The target is a DUF1858 domain-containing protein from Euryarchaeota archaeon RBG_16_68_12.

Target sequence: MRPARPAKRSARITGKEAVHDLAERDPGLRLALLSYGICGCCVGDAPLADAAAQRGVDLKSLLKELNALV

Starting antibody Fv, numbered sequentially along each chain: VH: QVQLQESGPGLVKPSETLSVTCTVSGGSITGVDYLWGWIRQPPGKGLEWIGSIYGGVVTNYNPSLKSRVTISVDTSKNQFSLKLSSVTAADTAVYYCARLAIAGPDGPGQRSSLKIDHWGQGTLVTVSS VL: DIQMTQSPSTLSASVGDSVTITCRASQSTSNNVAWYQQKPGKAPKLLIYKVSSLESGVPSRFSGSGSGTEFTLTISSLQPDDFATYYCQQDRVYLLTFGQGTKLEIK

The predicted pose of the binder on its target:
């Protein structure tokens, strides 16, 4: 297990966050993103919104799901 | 090549806790490519998924069993374990550990599928006084 | 919570026959259906995933199809090695559900 980063106040996910940062922040977010085929290993700094668009995932629905997990 | 092997006591008394451990070789259980799970099969009956763990920390459990199930990891031994509390004769089954792979998605906006591409050989656990 | 119901429960057939096993979901699913073969005393073996994708090393006489709530496994030109029990499986939101199984017996 990687060392946990210091906890931040749970910030609302807007879609501007890098996929890598979201996946590293929370394993539950990583698993949810993988279920849509959104993998941070190849796209590191790409914003969540761009990754969702590439996969044809409705961003509004995705943000609702991800924000319910944090 | 990944291999999974179950181990643990084959006999458990009613009301006690059933415990089975899966030893994984050929891949890390804390890696990000797979989930690791438990499936059981009562003798002569069908398959029932118990739960899975991802990244060594994120668990998801069958709702019908959730109150009695804990899946945990020992990263130093690359093992993951099942504990099922308050067992009865209905929990007598062959217990399989498994690797769950993510496949897909098939099209825009759809979710990927989970497939179980590797299974342990299974271990029978009998609940009996 | 999605229920998977297989039919028939038992199927008798001869070597060389073609057979179809059906799995019905209680709710519409996306393409999250897999099929497994299990022989007595052994772990299940993956045959088909994502409804119709053939797992590596599985003979092409196995095929899958379906959408929505109804999915099928077809085995053409049955071989002696194909007499076994077959299970369908779906997943949704990280939850897996199996059908009850279909035992394929030699006639």
């Amino acid at each position: 297990m990687r060392p946990a980063r210091p906890a931040k106040r749970s910030a609302r996910i807007t879609g501007k966050e890098a996929v890598h940062d979201l996946a590293e922040r929370d394993p539950g977010l990583r698993l949810a993103l993988l279920s849509y085929g959104i993998c941070g290993c190849c796209v590191g700094d790409a914003p969540l919104a761009d990754a969702a668009a590439q996969r044809g995932v409705d961003l509004k629905s995705l943000l609702k799901e991800l924000n319910a997990l944090v | 090549q990944v291999q999974l092997q179950e181990s643990g006591p084959g006999l458990v008394k009613p009301s006690e806790t059933l415990s089975v451990t899966c030893t994984v070789s050929g891949g890390s259980i804390t890696g990000v490519d797979y989930l690791w799970g438990w499936i059981r099969q009562p003798p002569g009956k069908g398959l029932e998924w118990i739960g899975s763990i991802y990244g060594g920390v994120v668990t998801n459990y069958n709702p019908s069993l959730k109150s009695r199930v804990t899946i945990s990891v020992d990263t130093s031994k690359n093992q993951f374990s099942l504990k099922l509390s308050s067992v009865t004769a209905a929990d007598t089954a062959v217990y399989y550990c498994a690797r769950l792979a993510i496949a897909g998605p098939d099209g825009p906006g759809q979710r990927s599928s989970l497939k179980i591409d590797h299974w342990g050989q299974g271990t029978l656990v009998t609940v009996s006084s | 919570d999605i229920q998977m119901t297989q039919s028939p429960s038992t199927l008798s057939a001869s070597v060389g026959d073609s057979v179809t096993i059906t799995c019905r979901a209680s709710q519409s699913t996306s393409n999250n259906v897999a099929w497994y073969q299990q022989k007595p005393g052994k772990a299940p073996k993956l045959l088909i995933y994502k409804v119709s994708s053939l797992e590596s090393g599985v003979p092409s006489r196995f095929s899958g199809s379906g959408s929505g709530t109804e999915f099928t496994l077809t085995i053409s030109s049955l071989q002696p090695d194909d007499f076994a029990t077959y299970y369908c499986q779906q997943d949704r939101v990280y939850l897996l559900t199996f059908g009850q199984g279909t035992k394929l017996e030699i006639k």

All structures here are predictions, and every effect on binding is computed from them rather than measured.

The first mutant, VH Y54M/P108Y/R111T, ranks far worse than the starting design. In the start, VH Y54 in CDR-H2 lies against target R30, L31 and L34. In CDR-H3, VH R111 hydrogen-bonds to target S35 and Y36 and forms a salt bridge with E65, while VH P108 only grazes target R55 and G56. Methionine lacks tyrosine's flat ring, and threonine lacks arginine's reach and charge. Either loss could matter, but the mutant has no reliable pose to inspect.

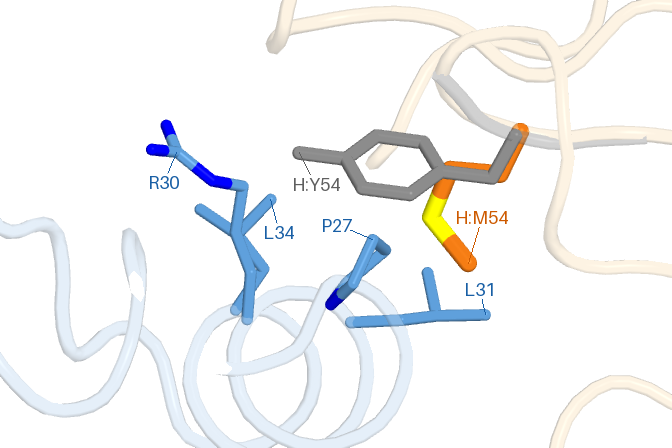
VH Y54M laid onto the earlier pose near target P27, R30, L31 and L34, with the old side chain gray, the new one orange and target residues blue, as in all close-ups. Each close-up shows one of several predicted models, with close polar atoms joined by dashes; a bond that most other predictions lack is treated as absent in the text.

VH A103V/I116L ranks better than the start and becomes the current lead. Neither CDR-H3 position touches the target consistently, before or after, and neighbouring VH I102 actually loses its contact with target L34. The replacements may adjust the loop's internal packing, but the contacts do not explain the gain.

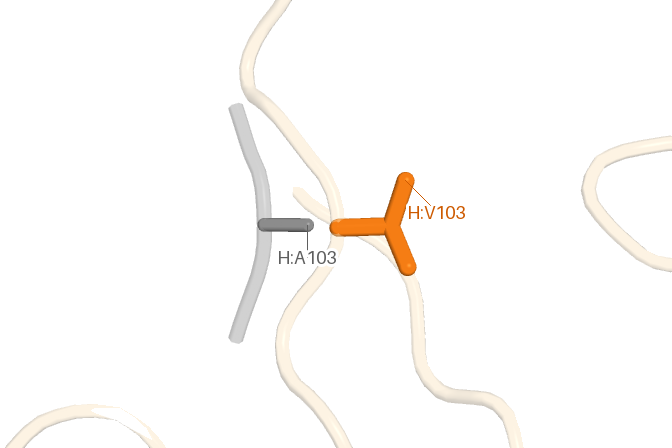
VH A103V, with no target residue close enough to draw.

VH Y54E/P108I is predicted to impair binding severely. In the current lead, VH Y54 covers target L31 and L34, and glutamate would put a charge against these leucines, probably a poor exchange for an aromatic ring. Replacing VH P108 also removes a constraint on the loop backbone. No dependable pose emerges to separate these possibilities.

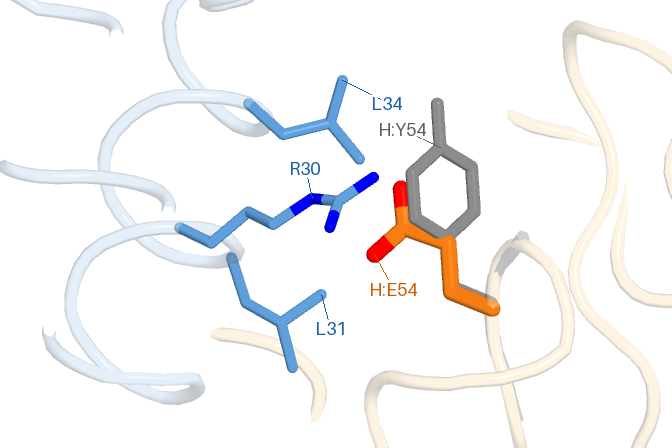
VH Y54E laid onto the earlier pose, with target R30, L31 and L34.

Combining VH Y54L with VL Y94A also ranks far worse. Both tyrosines rest on target L31 and L34, and VL Y94 in CDR-L3 reaches target S35 as well. Leucine stays hydrophobic but changes shape, while alanine leaves only a methyl group. The complex can no longer be placed with confidence, plausibly because this patch loses both rings at once.

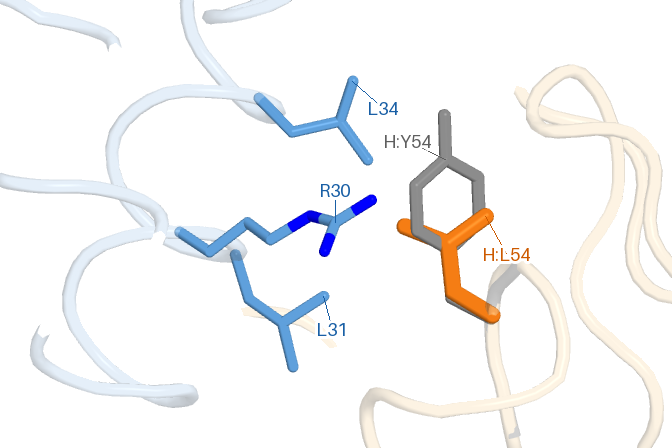
VH Y54L laid onto the earlier pose, with target R30, L31 and L34.

The single replacement VL V93L ranks worse than the current lead. Valine touches only target A32, whereas the longer leucine also reaches Y36, E65 and L69. Meanwhile, VH P105 comes away from target Y36 and G37, and VH R111 loses its hydrogen bond to target S35. The leucine seems to intrude where CDR-H3 binds, so its extra contacts come at a price.

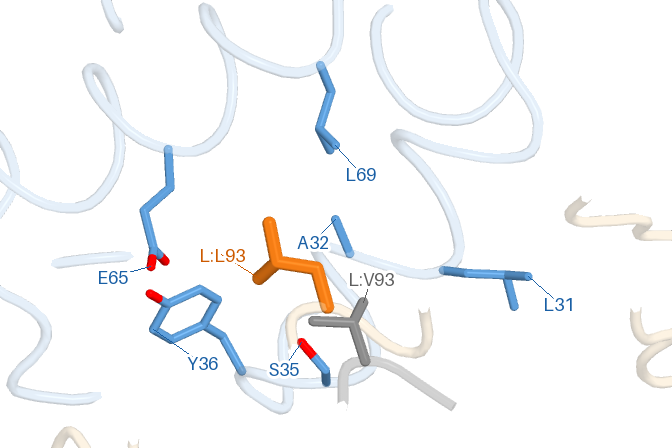
VL V93L with target L31, A32, S35, Y36, E65 and L69.

For VH R111L with VL Y94V, the prediction is greatly impaired binding. VH L111 still leans on target Y36, but it cannot keep arginine's hydrogen bonds or the salt bridge to target E65. VL V94 retains target L31 while losing L34 and S35. Hydrophobic contact alone appears insufficient, although the two replacements cannot be judged separately.

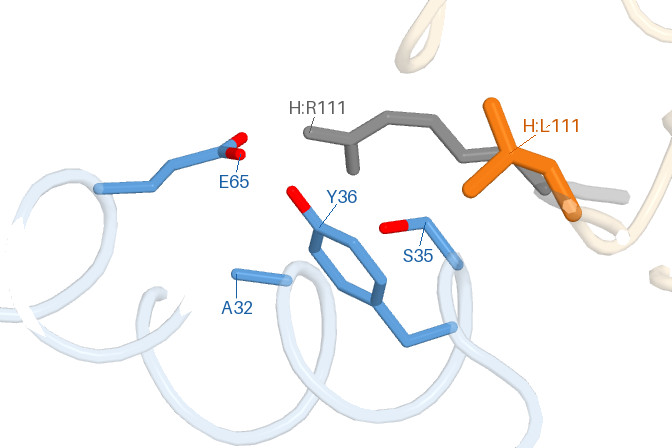
VH R111L with target A32, S35, Y36 and E65.

VH V58I/R111K with VL Y94F ranks far below the current lead. VL F94 keeps the tyrosine's packing, and VH I58 keeps target R30 and L31 but loses P27. VH K111 preserves the salt bridge to target E65, yet the hydrogen bonds to S35 and Y36 disappear. This suggests that arginine's branched guanidinium group offers more than charge, though three conservative changes share the result.

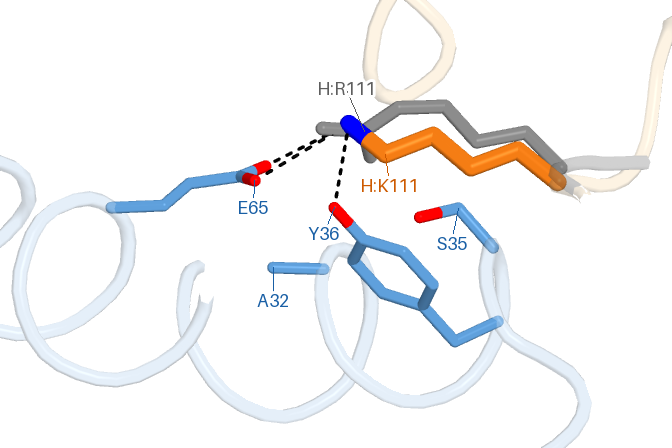
VH R111K with target A32, S35, Y36 and E65.

VH N60G is predicted to improve binding and is carried forward in the current lead. The asparagine, in CDR-H2, sits against target L31, and glycine gives up that contact. Around it, VH L35 gains target L31, VH V32 gains R30, and VH Y54 trades L34 for P27, while VH V58 leaves R30 and L31. Removing a polar amide from beside a leucine may let the neighbours settle more favorably.

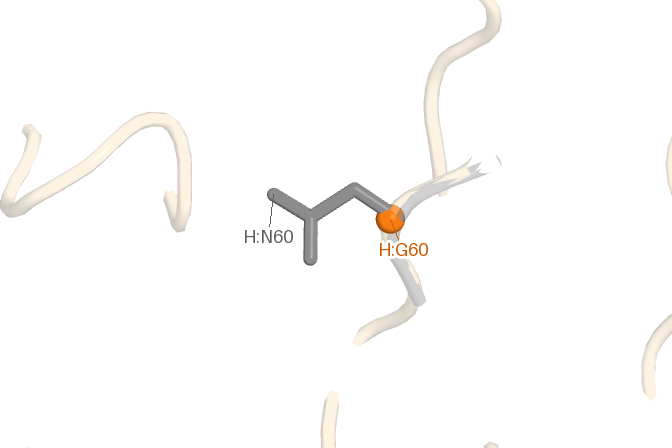
VH N60G, with the old binder laid onto the new pose and no target residue close enough to draw.

A mutant carrying VH R111Q and VL V51A/Y94P ranks far worse. In the current lead, VL Y94 hydrogen-bonds to the backbone of target L31 and S35, which proline cannot do. Glutamine at VH 111 is polar but cannot form a salt bridge with target E65. VL V51, in CDR-L2, has no regular target contact. The pose is unresolved, so the two interface replacements are only the likelier causes.

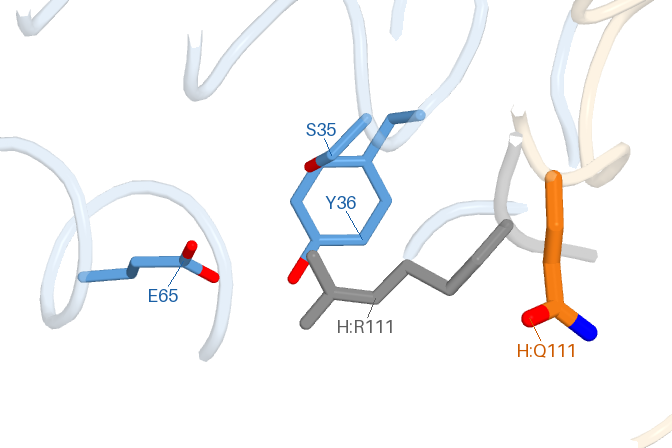
VH R111Q laid onto the earlier pose, with target S35, Y36 and E65.

VH V32D/S112A ranks worse. In CDR-H1, the aspartate keeps valine's contact with target R30 and adds a salt bridge, and VH Y54 gains a hydrogen bond to that arginine. In CDR-H3, alanine retains the backbone pairing with target S35 but lacks the hydroxyl that bonds to the backbone of L34. VL Y94 also loses its hydrogen bonds to the target. These losses may outweigh the new charge pair.

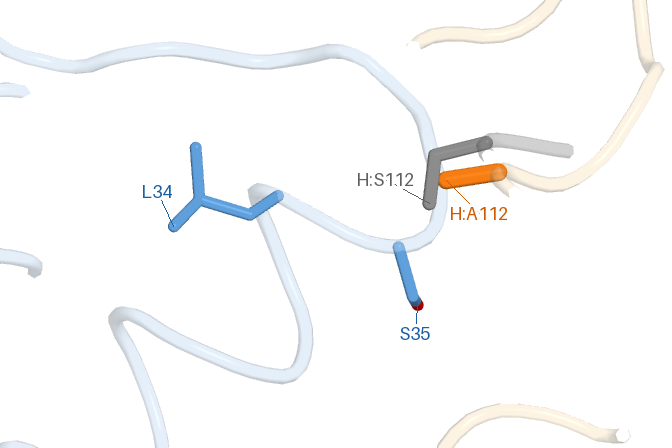
VH S112A with target L34 and S35.

With VH V32H/Y54H/P105L, predicted binding is much impaired. The pose shifts, and VH H32 sits on target C41 instead of R30. VH H54 hydrogen-bonds to target R30 and touches L34, but leaves P27 and L31. VH L105 keeps target Y36 and G37 while losing the backbone hydrogen bond to R55. VH L35, V57 and V58 lose contacts too, so the new polar bonds apparently fail to offset the lost packing.

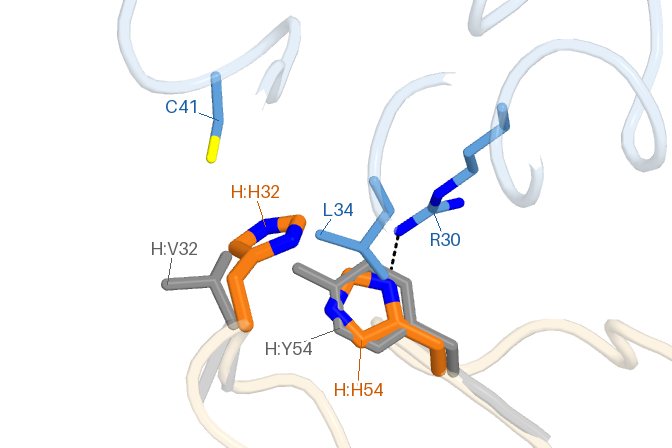
VH Y54H and V32H with target R30, L34 and C41, the old binder laid onto the new pose.

VH V58N/P105V likewise ranks far worse. The asparagine abandons target P27 for R30 and L31, hydrogen-bonding to R30, and VH V105 loses the proline's hold on target Y36, G37 and R55. The binder moves, bringing VL R92 into a salt bridge with target E65 but pulling VH V32 and L35 off their partners. Either replacement could drive this rearrangement.

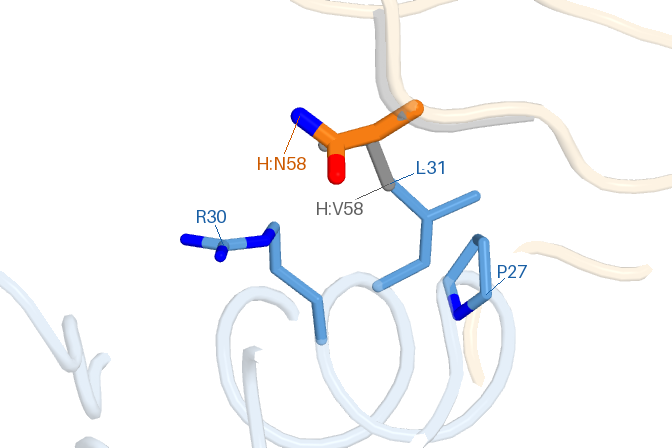
VH V58N with target P27, R30 and L31, the old binder laid onto the new pose.

On its own, VH V32D ranks far worse than the current lead. The salt bridge to target R30 forms again, but this time VH Y54 gains no hydrogen bond and loses its contact with target P27. So small a change explains the drop poorly. A charge pair is evidently no guarantee, perhaps because charged groups must shed water to meet. Since the earlier V32D/S112A mutant falls less far, its decline cannot simply be blamed on S112A.

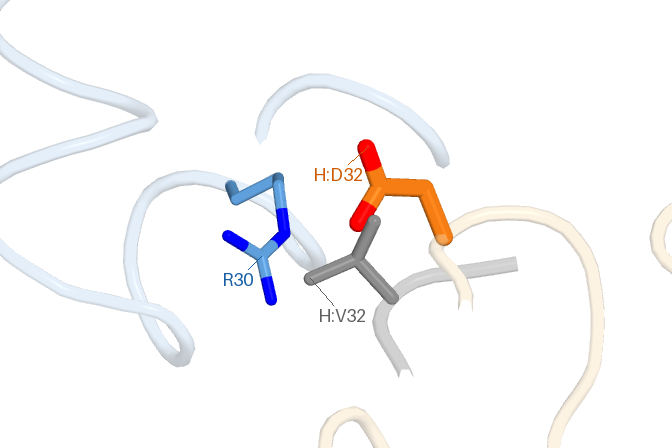
VH V32D with target R30.

VH Y54F/R111S together with VL Y94S is predicted to impair binding heavily. Phenylalanine keeps the ring that lies on target P27, R30 and L31, but the serines are probably too short to replace VH R111 at target E65 or VL Y94 at target L31. With no trustworthy pose and such large accompanying changes, this says little about the hydroxyl of VH Y54.

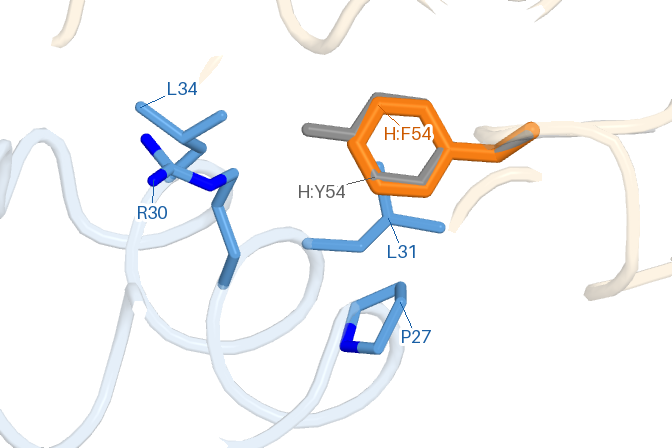
VH Y54F laid onto the earlier pose, with target P27, R30, L31 and L34.

VH L35M/V58Y/R111K ranks far behind the current lead. Methionine maintains the contact with target L31, while the bulky tyrosine lies on target G28 and L31 instead of P27. Lysine still touches target S35 and Y36, but here it makes neither the hydrogen bonds nor the salt bridge. That again points toward a need for arginine, without isolating it.

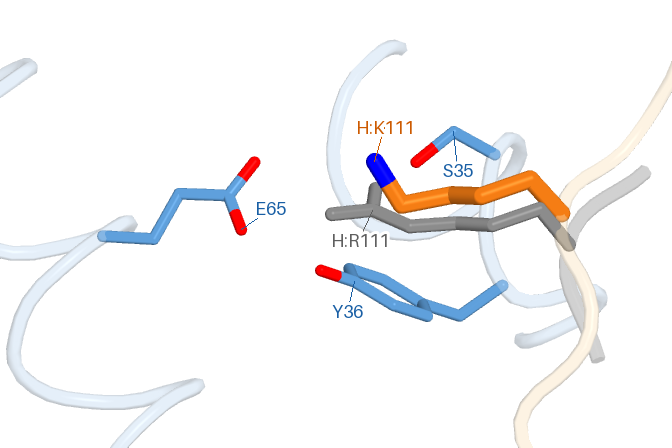
VH R111K with target S35, Y36 and E65.

VH V32D/G60L with VL R92L ranks better, and all three replacements enter the current lead. VH D32 forms its salt bridge with target R30, and VH Y54 adds a hydrogen bond to R30 without losing P27. VH L60 just brushes target L31, and VL 92 has no persistent target contact as either residue. Because V32D alone ranks far worse, the gain appears to depend on one or both leucines, though their contacts do not show how.

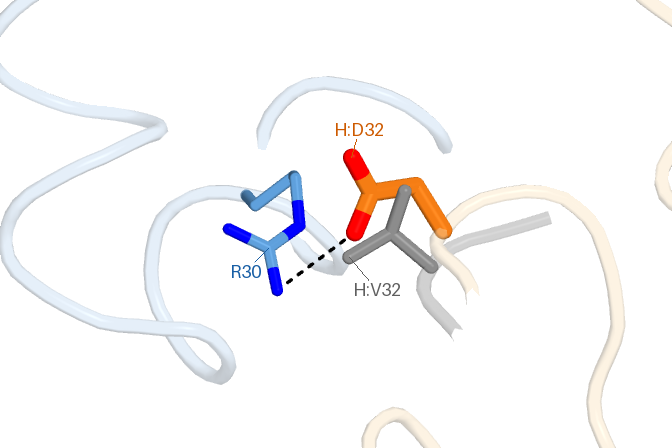
VH V32D with target R30.

VH Q110E ranks about the same, so the current lead is kept. The glutamine, in CDR-H3, only skims target S35 and Y36. Glutamate does likewise and comes near target R55 without forming a salt bridge. The position is probably too peripheral for the added charge to matter.

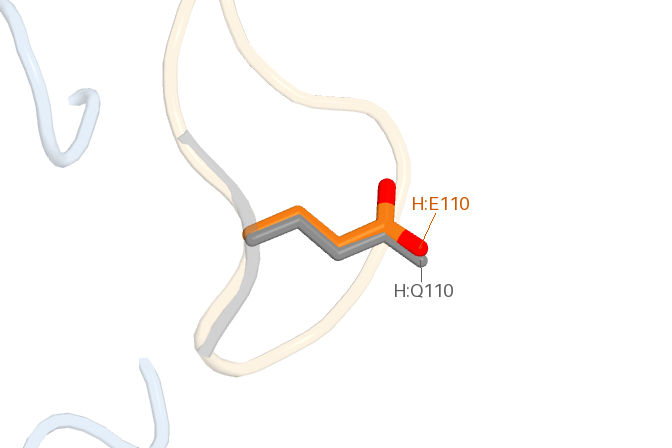
VH Q110E, with no target residue close enough to draw.

Pairing VH S112A with VL L95P greatly impairs predicted binding. Alanine keeps the backbone pairing with target S35 but loses serine's side-chain hydrogen bonds to the backbone of L34 and S35. VH I102 also loses target L34, and VH Y54 loses P27. VL 95 stays off the target, but proline could distort CDR-L3 right beside VL Y94, so either replacement may be responsible.

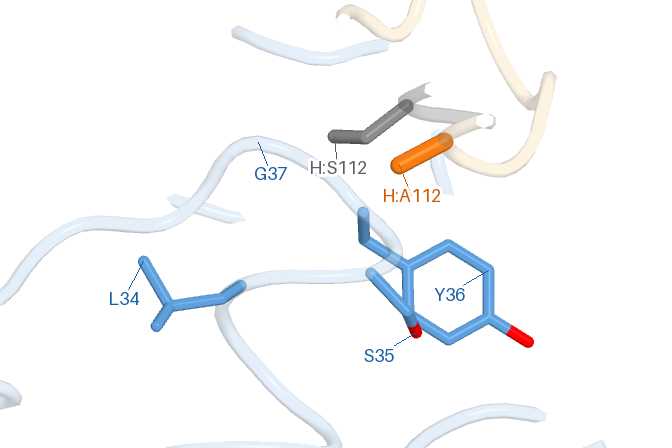
VH S112A with target L34, S35, Y36 and G37.

The best design overall carries VH V32D/N60L/A103V/I116L and VL R92L. It ranks far better than the start, and its predicted interface is moderately confident.

Final sequence: VH: QVQLQESGPGLVKPSETLSVTCTVSGGSITGDDYLWGWIRQPPGKGLEWIGSIYGGVVTLYNPSLKSRVTISVDTSKNQFSLKLSSVTAADTAVYYCARLAIVGPDGPGQRSSLKLDHWGQGTLVTVSS VL: DIQMTQSPSTLSASVGDSVTITCRASQSTSNNVAWYQQKPGKAPKLLIYKVSSLESGVPSRFSGSGSGTEFTLTISSLQPDDFATYYCQQDLVYLLTFGQGTKLEIK

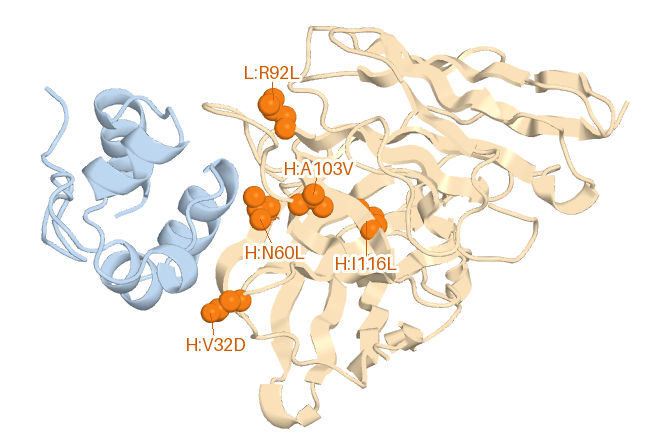
The whole final complex, with the target pale blue, the binder pale orange and side chains that differ from the start as orange spheres.

The predictions favor a binder that covers the target's helical P27, R30, L31 and L34 with aromatic and aliphatic side chains. VH Y54 is central, supported by leucine at VH 35, compact valines at VH 57 and 58, and isoleucine at VH 102. VL Y94 combines packing with hydrogen bonds to the backbone of target L31 and S35.

Around target S35, Y36 and E65, the favored chemistry is polar and specific. Arginine at VH 111 supplies reach, charge and hydrogen bonds, and serine at VH 112 bonds to the target backbone. VH P105 rests on target Y36 and G37, while the backbone of VH G107 and G109 engages target R55. Every mutant that replaces VH Y54, VH R111 or VL Y94 ranks far worse, although each also carries other changes.

The predicted gains come with those residues left intact and their surroundings adjusted. Glycine at VH 60 is favored over asparagine, and leucine there belongs to the best combination. Aspartate at VH 32, facing target R30, is favored only alongside VH L60 and VL L92. The predictions argue against enlarging VL V93 to leucine, treating lysine as equivalent to arginine at VH 111, and adding a salt bridge or hydrogen bond at the expense of existing packing.